# Reading the interface of a minibinder against a MarR family regulator

The starting design was a 74-residue helical minibinder, modelled with its second and third helices against a DNA-binding MarR family transcriptional regulator from Hyphomicrobiales.

Target: MRVYTRIMDMDTCICTGLRQAAFDITEIYDSYLEPSGLKITMFRVLRRLSSAEQASITELAVIVGVDRSTLGRNLRVLERMNLVAFEEAEDARSRTIVLTALGRTTLAKATPLWVKAQTKMRSVLGEELKSVFVAMTKVKHAAEAQ

Starting design: EEEEEERERYARAFAALARLGRRLLEEAESEEEMDDIIFKLVMKYHEITGGDTDLAIAFGERLMEIMEEVRREQ

Folding the sequences together gives this model.
């Protein structure tokens, strides 16, 4: 008899359940994006940078919606892959992040793959999709009220 | 002027591909077929717009809405 202890724990703990769901959906999107060489966290950074054309690390962290340490780690990986570059502003105290030509090409490959993942997840969640977004918004607001 | 003509061309392509997408999605017999239809049409619109990520995603979102409407009515 096989019993998944973590599944039973997830059913009783809201935090554990949400963290497991976040891990699971990340793996799904990373799988869809694999032919592009990007993980979902990297795709999000490149997408937002493409829209802004350039950004400081602080601006990008706000736009992407992650803490600065997480963004910093993602940016170092992207820089090693030659997908982004750091450029110094004239005042030498600020650095901006720009999308390289390879970054644009990579983002273009990834975009239809990301849409495919979105399509799949909208189908999986079906009628519950709207309720999921409402629940996520409530959690966000509870966190901001602290 | 040339920017206006380009935007009008993109809008016409968006509408034409969305109409085609609805017809194809109405005839689709499986979830996998619907996914493939959306993927291919998004790739086409992405190419038409010169690789514009925001426009491709906006189109994909429109197709996903159409898919949901089609499923509700069937």
């Amino acid at each position: 008899m096989r019993v998944y202890t973590r599944i039973m724990d997830m059913d009783t703990c809201i935090c554990t359940g949400l963290r497991q769901a976040a891990f699971d959906i990340t793996e799904i999107y990373d799988s869809y994006l694999e032919p592009s060489g990007l993980k979902i966290t990297m795709f999000r950074v490149l997408r937002r940078l493409s829209s802004a054309e350039q950004a400081s690390i602080t601006e990008l962290a706000v736009i992407v919606g992650v803490d600065r340490s997480t963004l910093g780690r993602n940016l170092r990986v992207l820089e090693r892959m030659n997908l982004v570059a750091f450029e110094e502003a004239e005042d030498a105290r600020s650095r901006t992040i720009v999308l390289t030509a390879l970054g644009r090409t990579t983002l273009a490959k990834a975009t239809p793959l990301w849409v495919k993942a979105q399509t799949k997840m909208r189908s999986v969640l079906g009628e519950e999709l709207k309720s999921v977004f409402v629940a996520m918004t409530k959690v966000k607001h509870a966190a901001e009220a602290q | 002027e040339e920017e206006e003509e380009e935007r009008e061309r993109y809008a016409r392509a968006f509408a034409a591909l969305a109409r085609l997408g609805r017809r194809l999605l109405e005839e689709a017999e499986s979830e996998e077929e619907m996914d493939d239809i959306i993927f291919k049409l998004v790739m086409k619109y992405h190419e038409i717009t010169g690789g514009d990520t925001d426009l491709a995603i906006a189109f994909g979102e429109r197709l996903m809405e159409i898919m949901e409407e089609v499923r509700r009515e069937q």

Binder helix 2 laid D35, F39, V42, M43 and H46 along the target's helical stretch from A108 to T119. On binder helix 3, T53, D54 and I57 met the target around R47, S51, T111 and W114, while M64, M67 and E68 reached target Q118, T119 and R122.

All structures and changes in binding described here were computed, and none was checked by measurement. Each variant was built on the best design so far, called the reference, and compared with it. Mutations always refer to the binder.

## 1. I57->V and E68->Y

On helix 3, I57 rested against target R47 and W114, and E68 formed a salt bridge with target R122. Together, the mutations were predicted to weaken binding. V57 kept both partners, but Y68 found no lasting contact, and helix 2 exchanged some contacts. Losing the charge pair was a plausible cause, though neither mutation was tested alone.

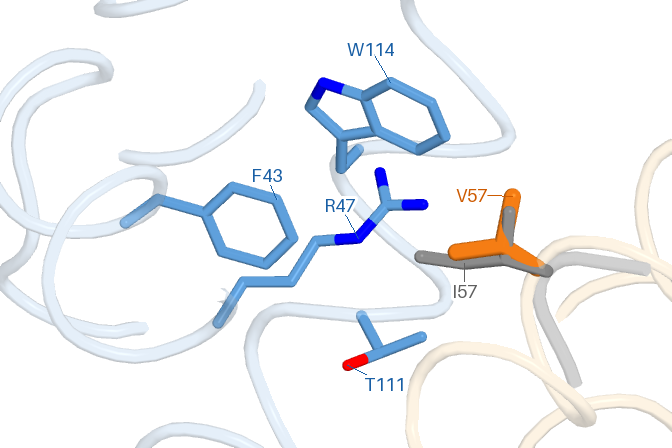
I57->V near target R47, T111 and W114, with the old side chain gray, the new one orange and target residues blue. These views use one predicted model apiece and draw its polar contacts as dashes; some don't hold up in repeat predictions, and the text doesn't count them.

## 2. M64->Q

M64, on helix 3, lay against target Q118, T119 and R122. With glutamine there, the modelled interaction got much weaker, and the binder could no longer be placed reliably. The two side chains are similar in length, so this patch probably needed methionine's nonpolar surface: an amide is costly to bury without hydrogen-bond partners.

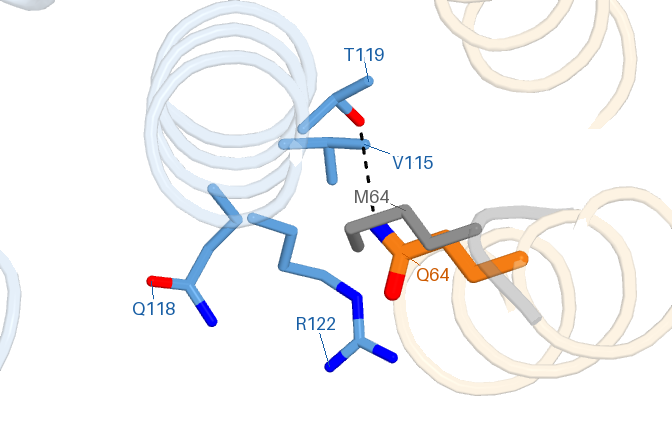
M64->Q beside target V115, Q118, T119 and R122.

## 3. T53->V

T53, early in helix 3, touched target T111 and hydrogen-bonded to it. Valine was predicted to strengthen binding, and this variant became the reference. V53 settled against target L107 as the pose shifted. Binder D35 gained a salt bridge with target K116, while binder F39 left L113 and K116. Valine has a methyl in place of threonine's hydroxyl, and nonpolar contact with a leucine apparently suited this site better than the hydrogen bond.

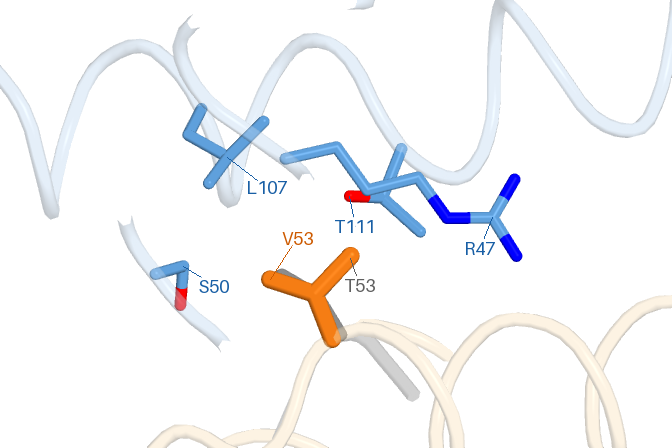
T53->V among target R47, S50, L107 and T111.

## 4. V42->L and I57->Y

V42, on helix 2, touched target P112, and I57 sat against target R47, W114 and V115. Enlarging both was predicted to impair binding severely. No dependable pose emerged. Crowding was a reasonable guess, but either side chain could have been responsible.

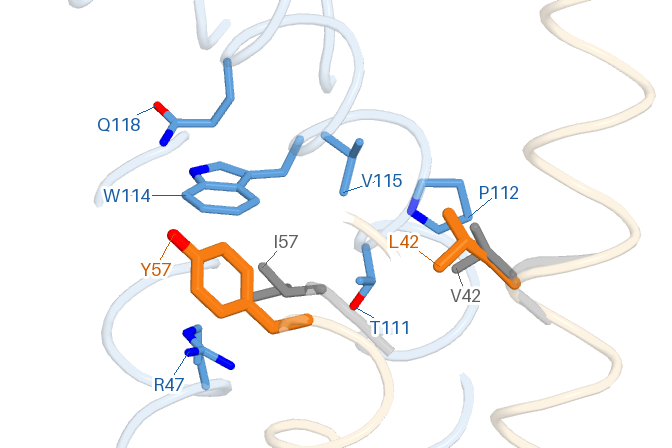
I57->Y and V42->L near target R47, P112, W114 and V115.

## 5. V53->D

The reference's V53 leaned on target L107. Aspartate made the modelled interaction far weaker and left the binder's position uncertain. A carboxylate beside a leucine would give up water with little in return. The preference for valine over threonine, and both over aspartate, suggested a site that favored nonpolar side chains.

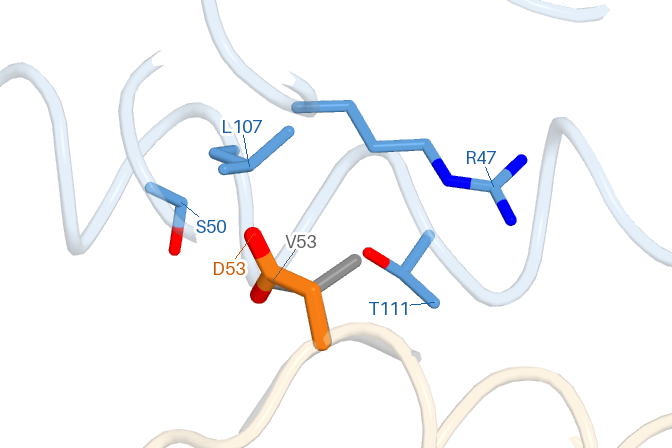
V53->D near target L107 and T111, with the variant laid onto the earlier design's pose.

## 6. E61->D

E61, in the middle of helix 3, only grazed target V115 and R122. Shortening it was predicted to weaken binding sharply, and the complex had no trustworthy arrangement. Such faint contacts did not explain the effect, although aspartate's poorer fit within helices may have contributed.

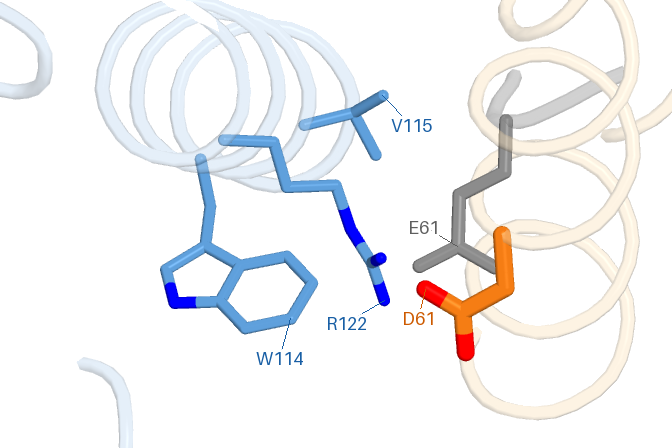
E61->D near target W114, V115 and R122.

## 7. D54->E

D54, on helix 3, formed a salt bridge with target R47 and a hydrogen bond with target S51. The modelled interaction got stronger with glutamate, which was carried forward. E54 kept the salt bridge, though the S51 bond was absent from this model. The extra methylene may have let the charge reach the arginine more comfortably, and glutamate also tends to suit helices better.

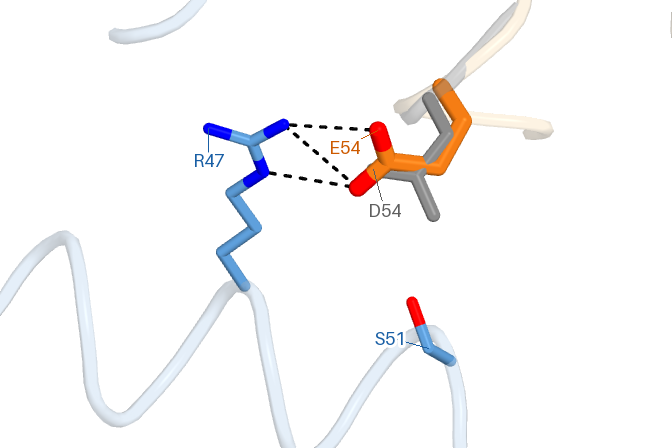
D54->E beside target R47 and S51.

## 8. M43->F and E54->F

M43, on helix 2, contacted target A108, K109 and P112, while E54 paired with target R47. Two phenylalanines were predicted to impair binding heavily. The model gave no credible placement. This variant removed a charge pair and introduced rigid rings on both helices, so the causes could not be separated.

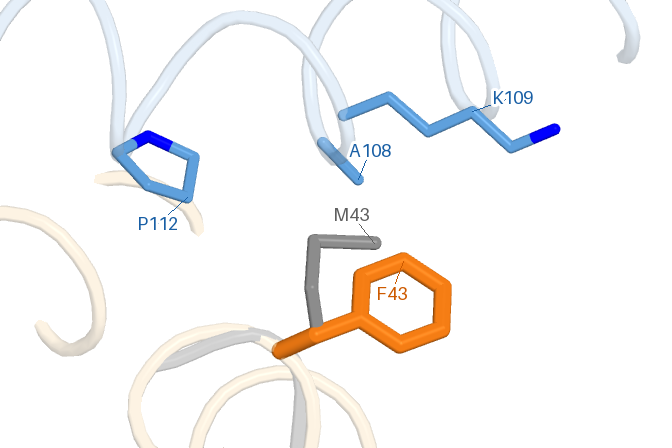
M43->F near target A108, K109 and P112.

## 9. H46->L and R71->K

H46, on helix 2, touched target A108, whereas R71, late in helix 3, had no consistent partner. The pair was predicted to improve binding, and both entered the reference. L46 reached target A108 and P112, and K71 hydrogen-bonded to target S123. The pose moved too: binder F39 regained L113 and K116, but binder D35 lost its salt bridge. Leucine plausibly suited the nonpolar alanine and proline, though either mutation could have supplied the gain.

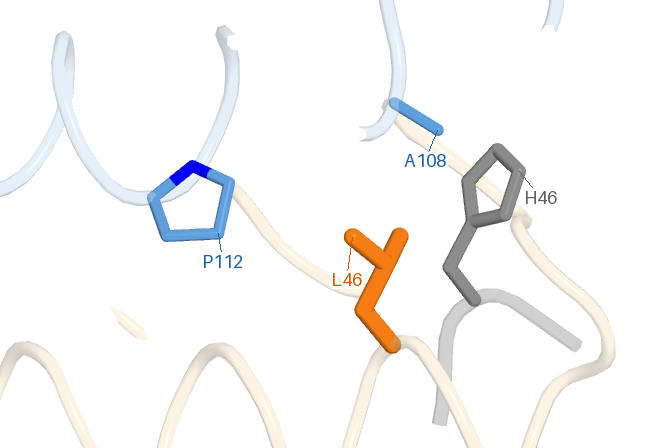
H46->L beside target A108 and P112.

## 10. E29->K

E29 sat in a binder loop without any persistent target contact. Reversing its charge was predicted to leave binding about the same, so the reference stayed. K29 also made no stable contact, as expected of a position away from the interface.

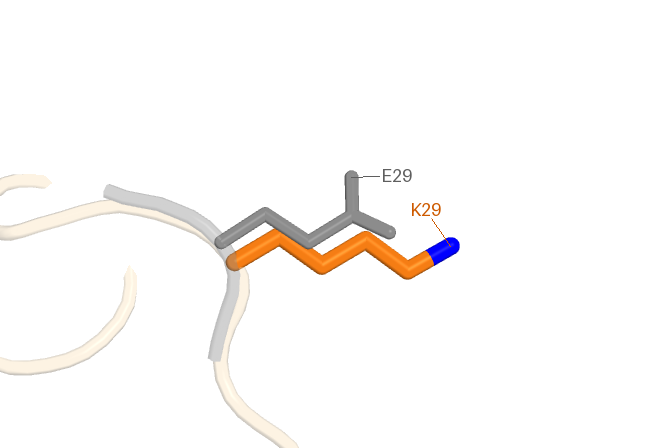
E29->K, with no target residue close enough to be drawn.

## 11. D35->E and F39->A

On helix 2, D35 only brushed target K116, T119 and K120, while F39 lay on target P112, L113 and K116. This combination was predicted to strengthen binding and became the reference. E35 fitted against K116, T119 and K120 and hydrogen-bonded to target Y32. A39 still touched P112 and K116, although binder L46 lost P112. Glutamate's longer reach may have helped, as may the room freed by removing the ring, but their contributions were not isolated.

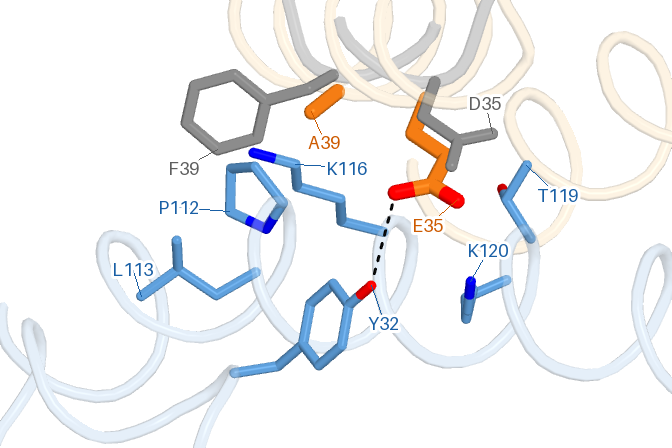
D35->E and F39->A near target Y32, P112, K116, T119 and K120.

## 12. E35->Q and L46->A

E35 hydrogen-bonded to target Y32 and lay along K116, T119 and K120, and L46 covered target A108. With both replaced, the modelled interaction got weaker. Q35 retained the same contacts, and binder E31 gained a hydrogen bond to target S123, but A46 no longer held any target contact. That hinted at lost packing at position 46, without excluding a cost from removing the charge near two target lysines.

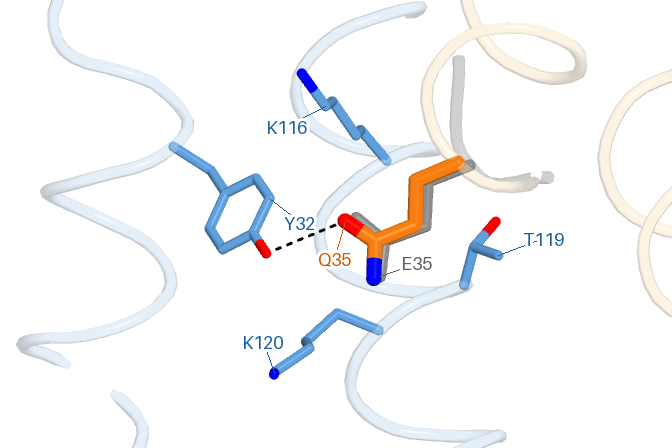
E35->Q beside target Y32, K116, T119 and K120.

## 13. I57->V and E65->Q

I57 contacted target R47, T111 and W114, and E65, also on helix 3, skimmed target R122. Predicted binding was essentially unchanged, and neither mutation was kept. V57 lost T111 but retained the other partners, while Q65 remained marginal. Valine thus seemed tolerable at 57, which cast more suspicion on E68->Y in variant 1, although the backgrounds differed.

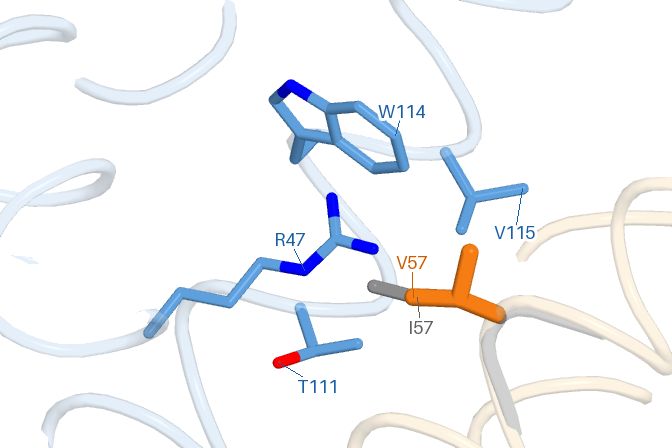
I57->V among target R47, T111, W114 and V115.

## 14. E31->M and M43->A

On helix 2, E31 scarcely reached target S123, and M43 rested on target P112. The modelled interaction stayed about as strong, leaving the reference in place. M31 touched target T119 and S123, and A43 still met P112. A long side chain seemed dispensable at 43, unless the new contacts at 31 had offset a loss.

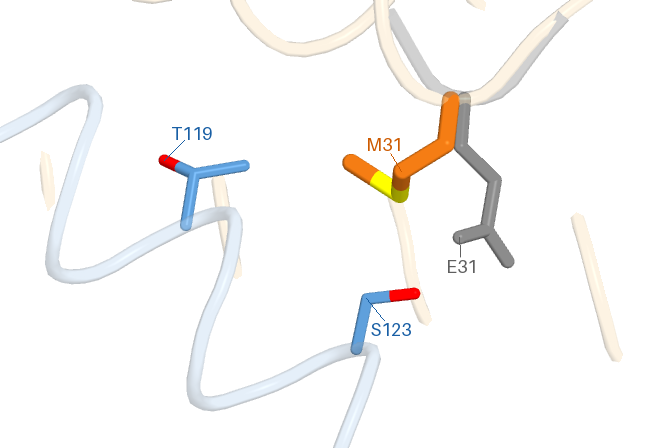
E31->M near target T119 and S123.

## 15. E31->R and A39->G

E31 lay at the fringe near target S123, and A39 touched target P112 and K116. These mutations were predicted to have little net effect on binding and were not retained. R31 hydrogen-bonded to S123, while G39 kept only faint contact with its neighbors. A small gain and a small loss may have cancelled, or neither may have mattered.

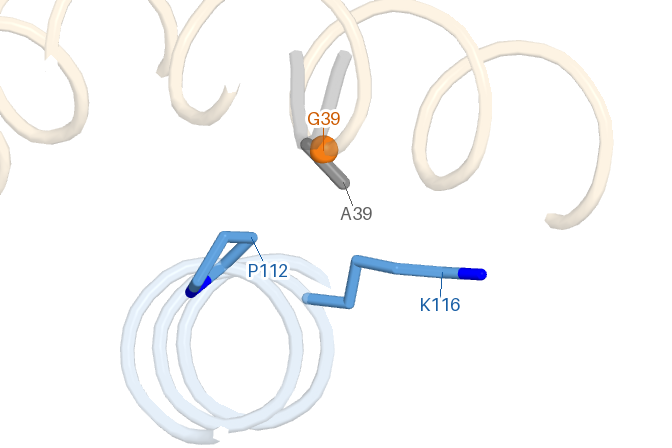
A39->G beside target P112 and K116.

## 16. E31->D

Here E31, with its glancing contact to target S123, was mutated alone. No appreciable change in binding was predicted, and the reference stood. D31 was just as peripheral. Together with the methionine and arginine variants, this suggested a permissive edge position.

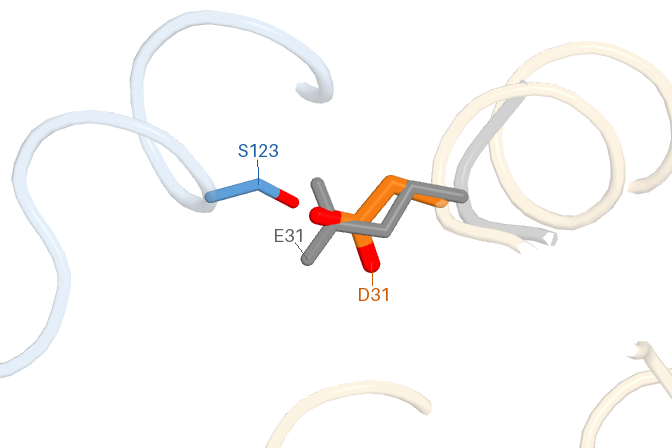
E31->D near target S123.

## 17. E31->D and E65->D

E31 and E65 made only slight contact with target S123 and R122, respectively. With both shortened, the modelled interaction held level, so neither was adopted. D31 stayed marginal, D65 formed a salt bridge with R122, and target P112 traded binder A39 for L46. The new charge pair may have added little because binder E68 already served that arginine.

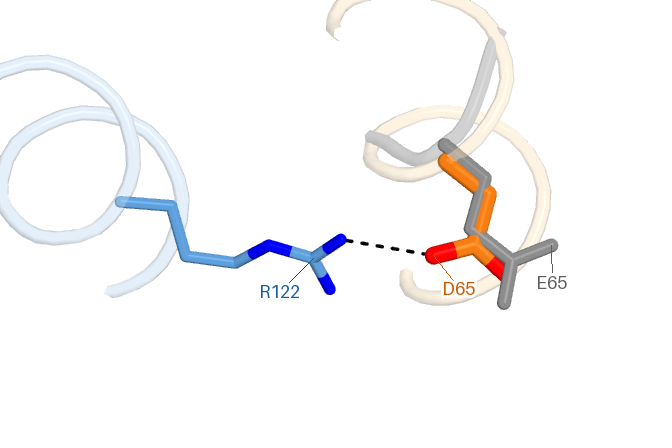
E65->D beside target R122.

## 18. E35->Q and I38->L

E35 bonded to target Y32 and lay against K116, T119 and K120, while I38, also on helix 2, grazed target V115 and T119. Binding was predicted to remain similar, and the reference was kept. Q35 lost Y32 and K120, L38 settled on T119, and binder M64 traded T119 for V115. The charge at 35 therefore looked nonessential here, making L46->A the likelier liability in variant 12, though L38 could have compensated.

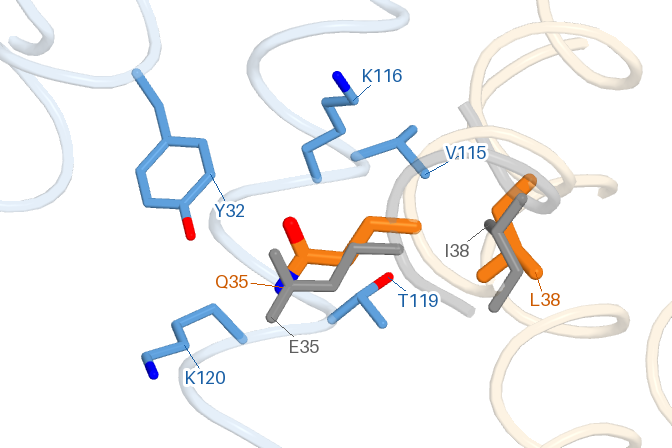
E35->Q and I38->L near target Y32, V115, K116, T119 and K120.

## What this target wants from a binder

The best design was variant 11, which carried D35->E, F39->A, H46->L, T53->V, D54->E and R71->K. It was predicted to bind far more strongly than the start, with a confidently modelled interface.

Final design: EEEEEERERYARAFAALARLGRRLLEEAESEEEMEDIIAKLVMKYLEITGGDVELAIAFGERLMEIMEEVKREQ

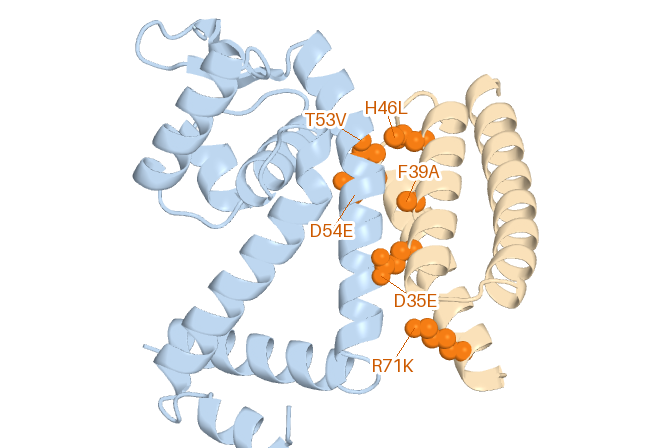
The whole final complex, with the target pale blue, the binder pale orange and side chains that differ from the start as orange spheres.

The predictions favored a core of modest nonpolar side chains. The clearest cases were binder V53 against target L107 and T111, and binder M64 against target Q118, T119 and R122. Binder I57 covered R47, T111 and W114, and M67 touched T119. On helix 2, A39, V42, M43 and L46 lined the target from A108 to K116, with support for A39 and L46 coming only from paired mutations.

Around that core, the models favored acidic residues facing the target's basic ones. Glutamate was preferred to aspartate at binder position 54, where it paired with R47 and, in the final model, also hydrogen-bonded to S51. Binder E68 paired with R122, and D36 with K116. Binder E35 and K71 added hydrogen bonds to Y32 and S123, though their individual value was unresolved.

The predictions argued against aspartate at binder position 53, glutamine at 64 and, for unclear reasons, aspartate at 61. Every variant introducing an aromatic ring, at 43, 54, 57 or 68, also fared worse, although always with another mutation present. Binder positions 29, 31 and 65 tolerated the substitutions tried, but extra contacts at the rim through 31 or 65 brought no predicted gain in binding.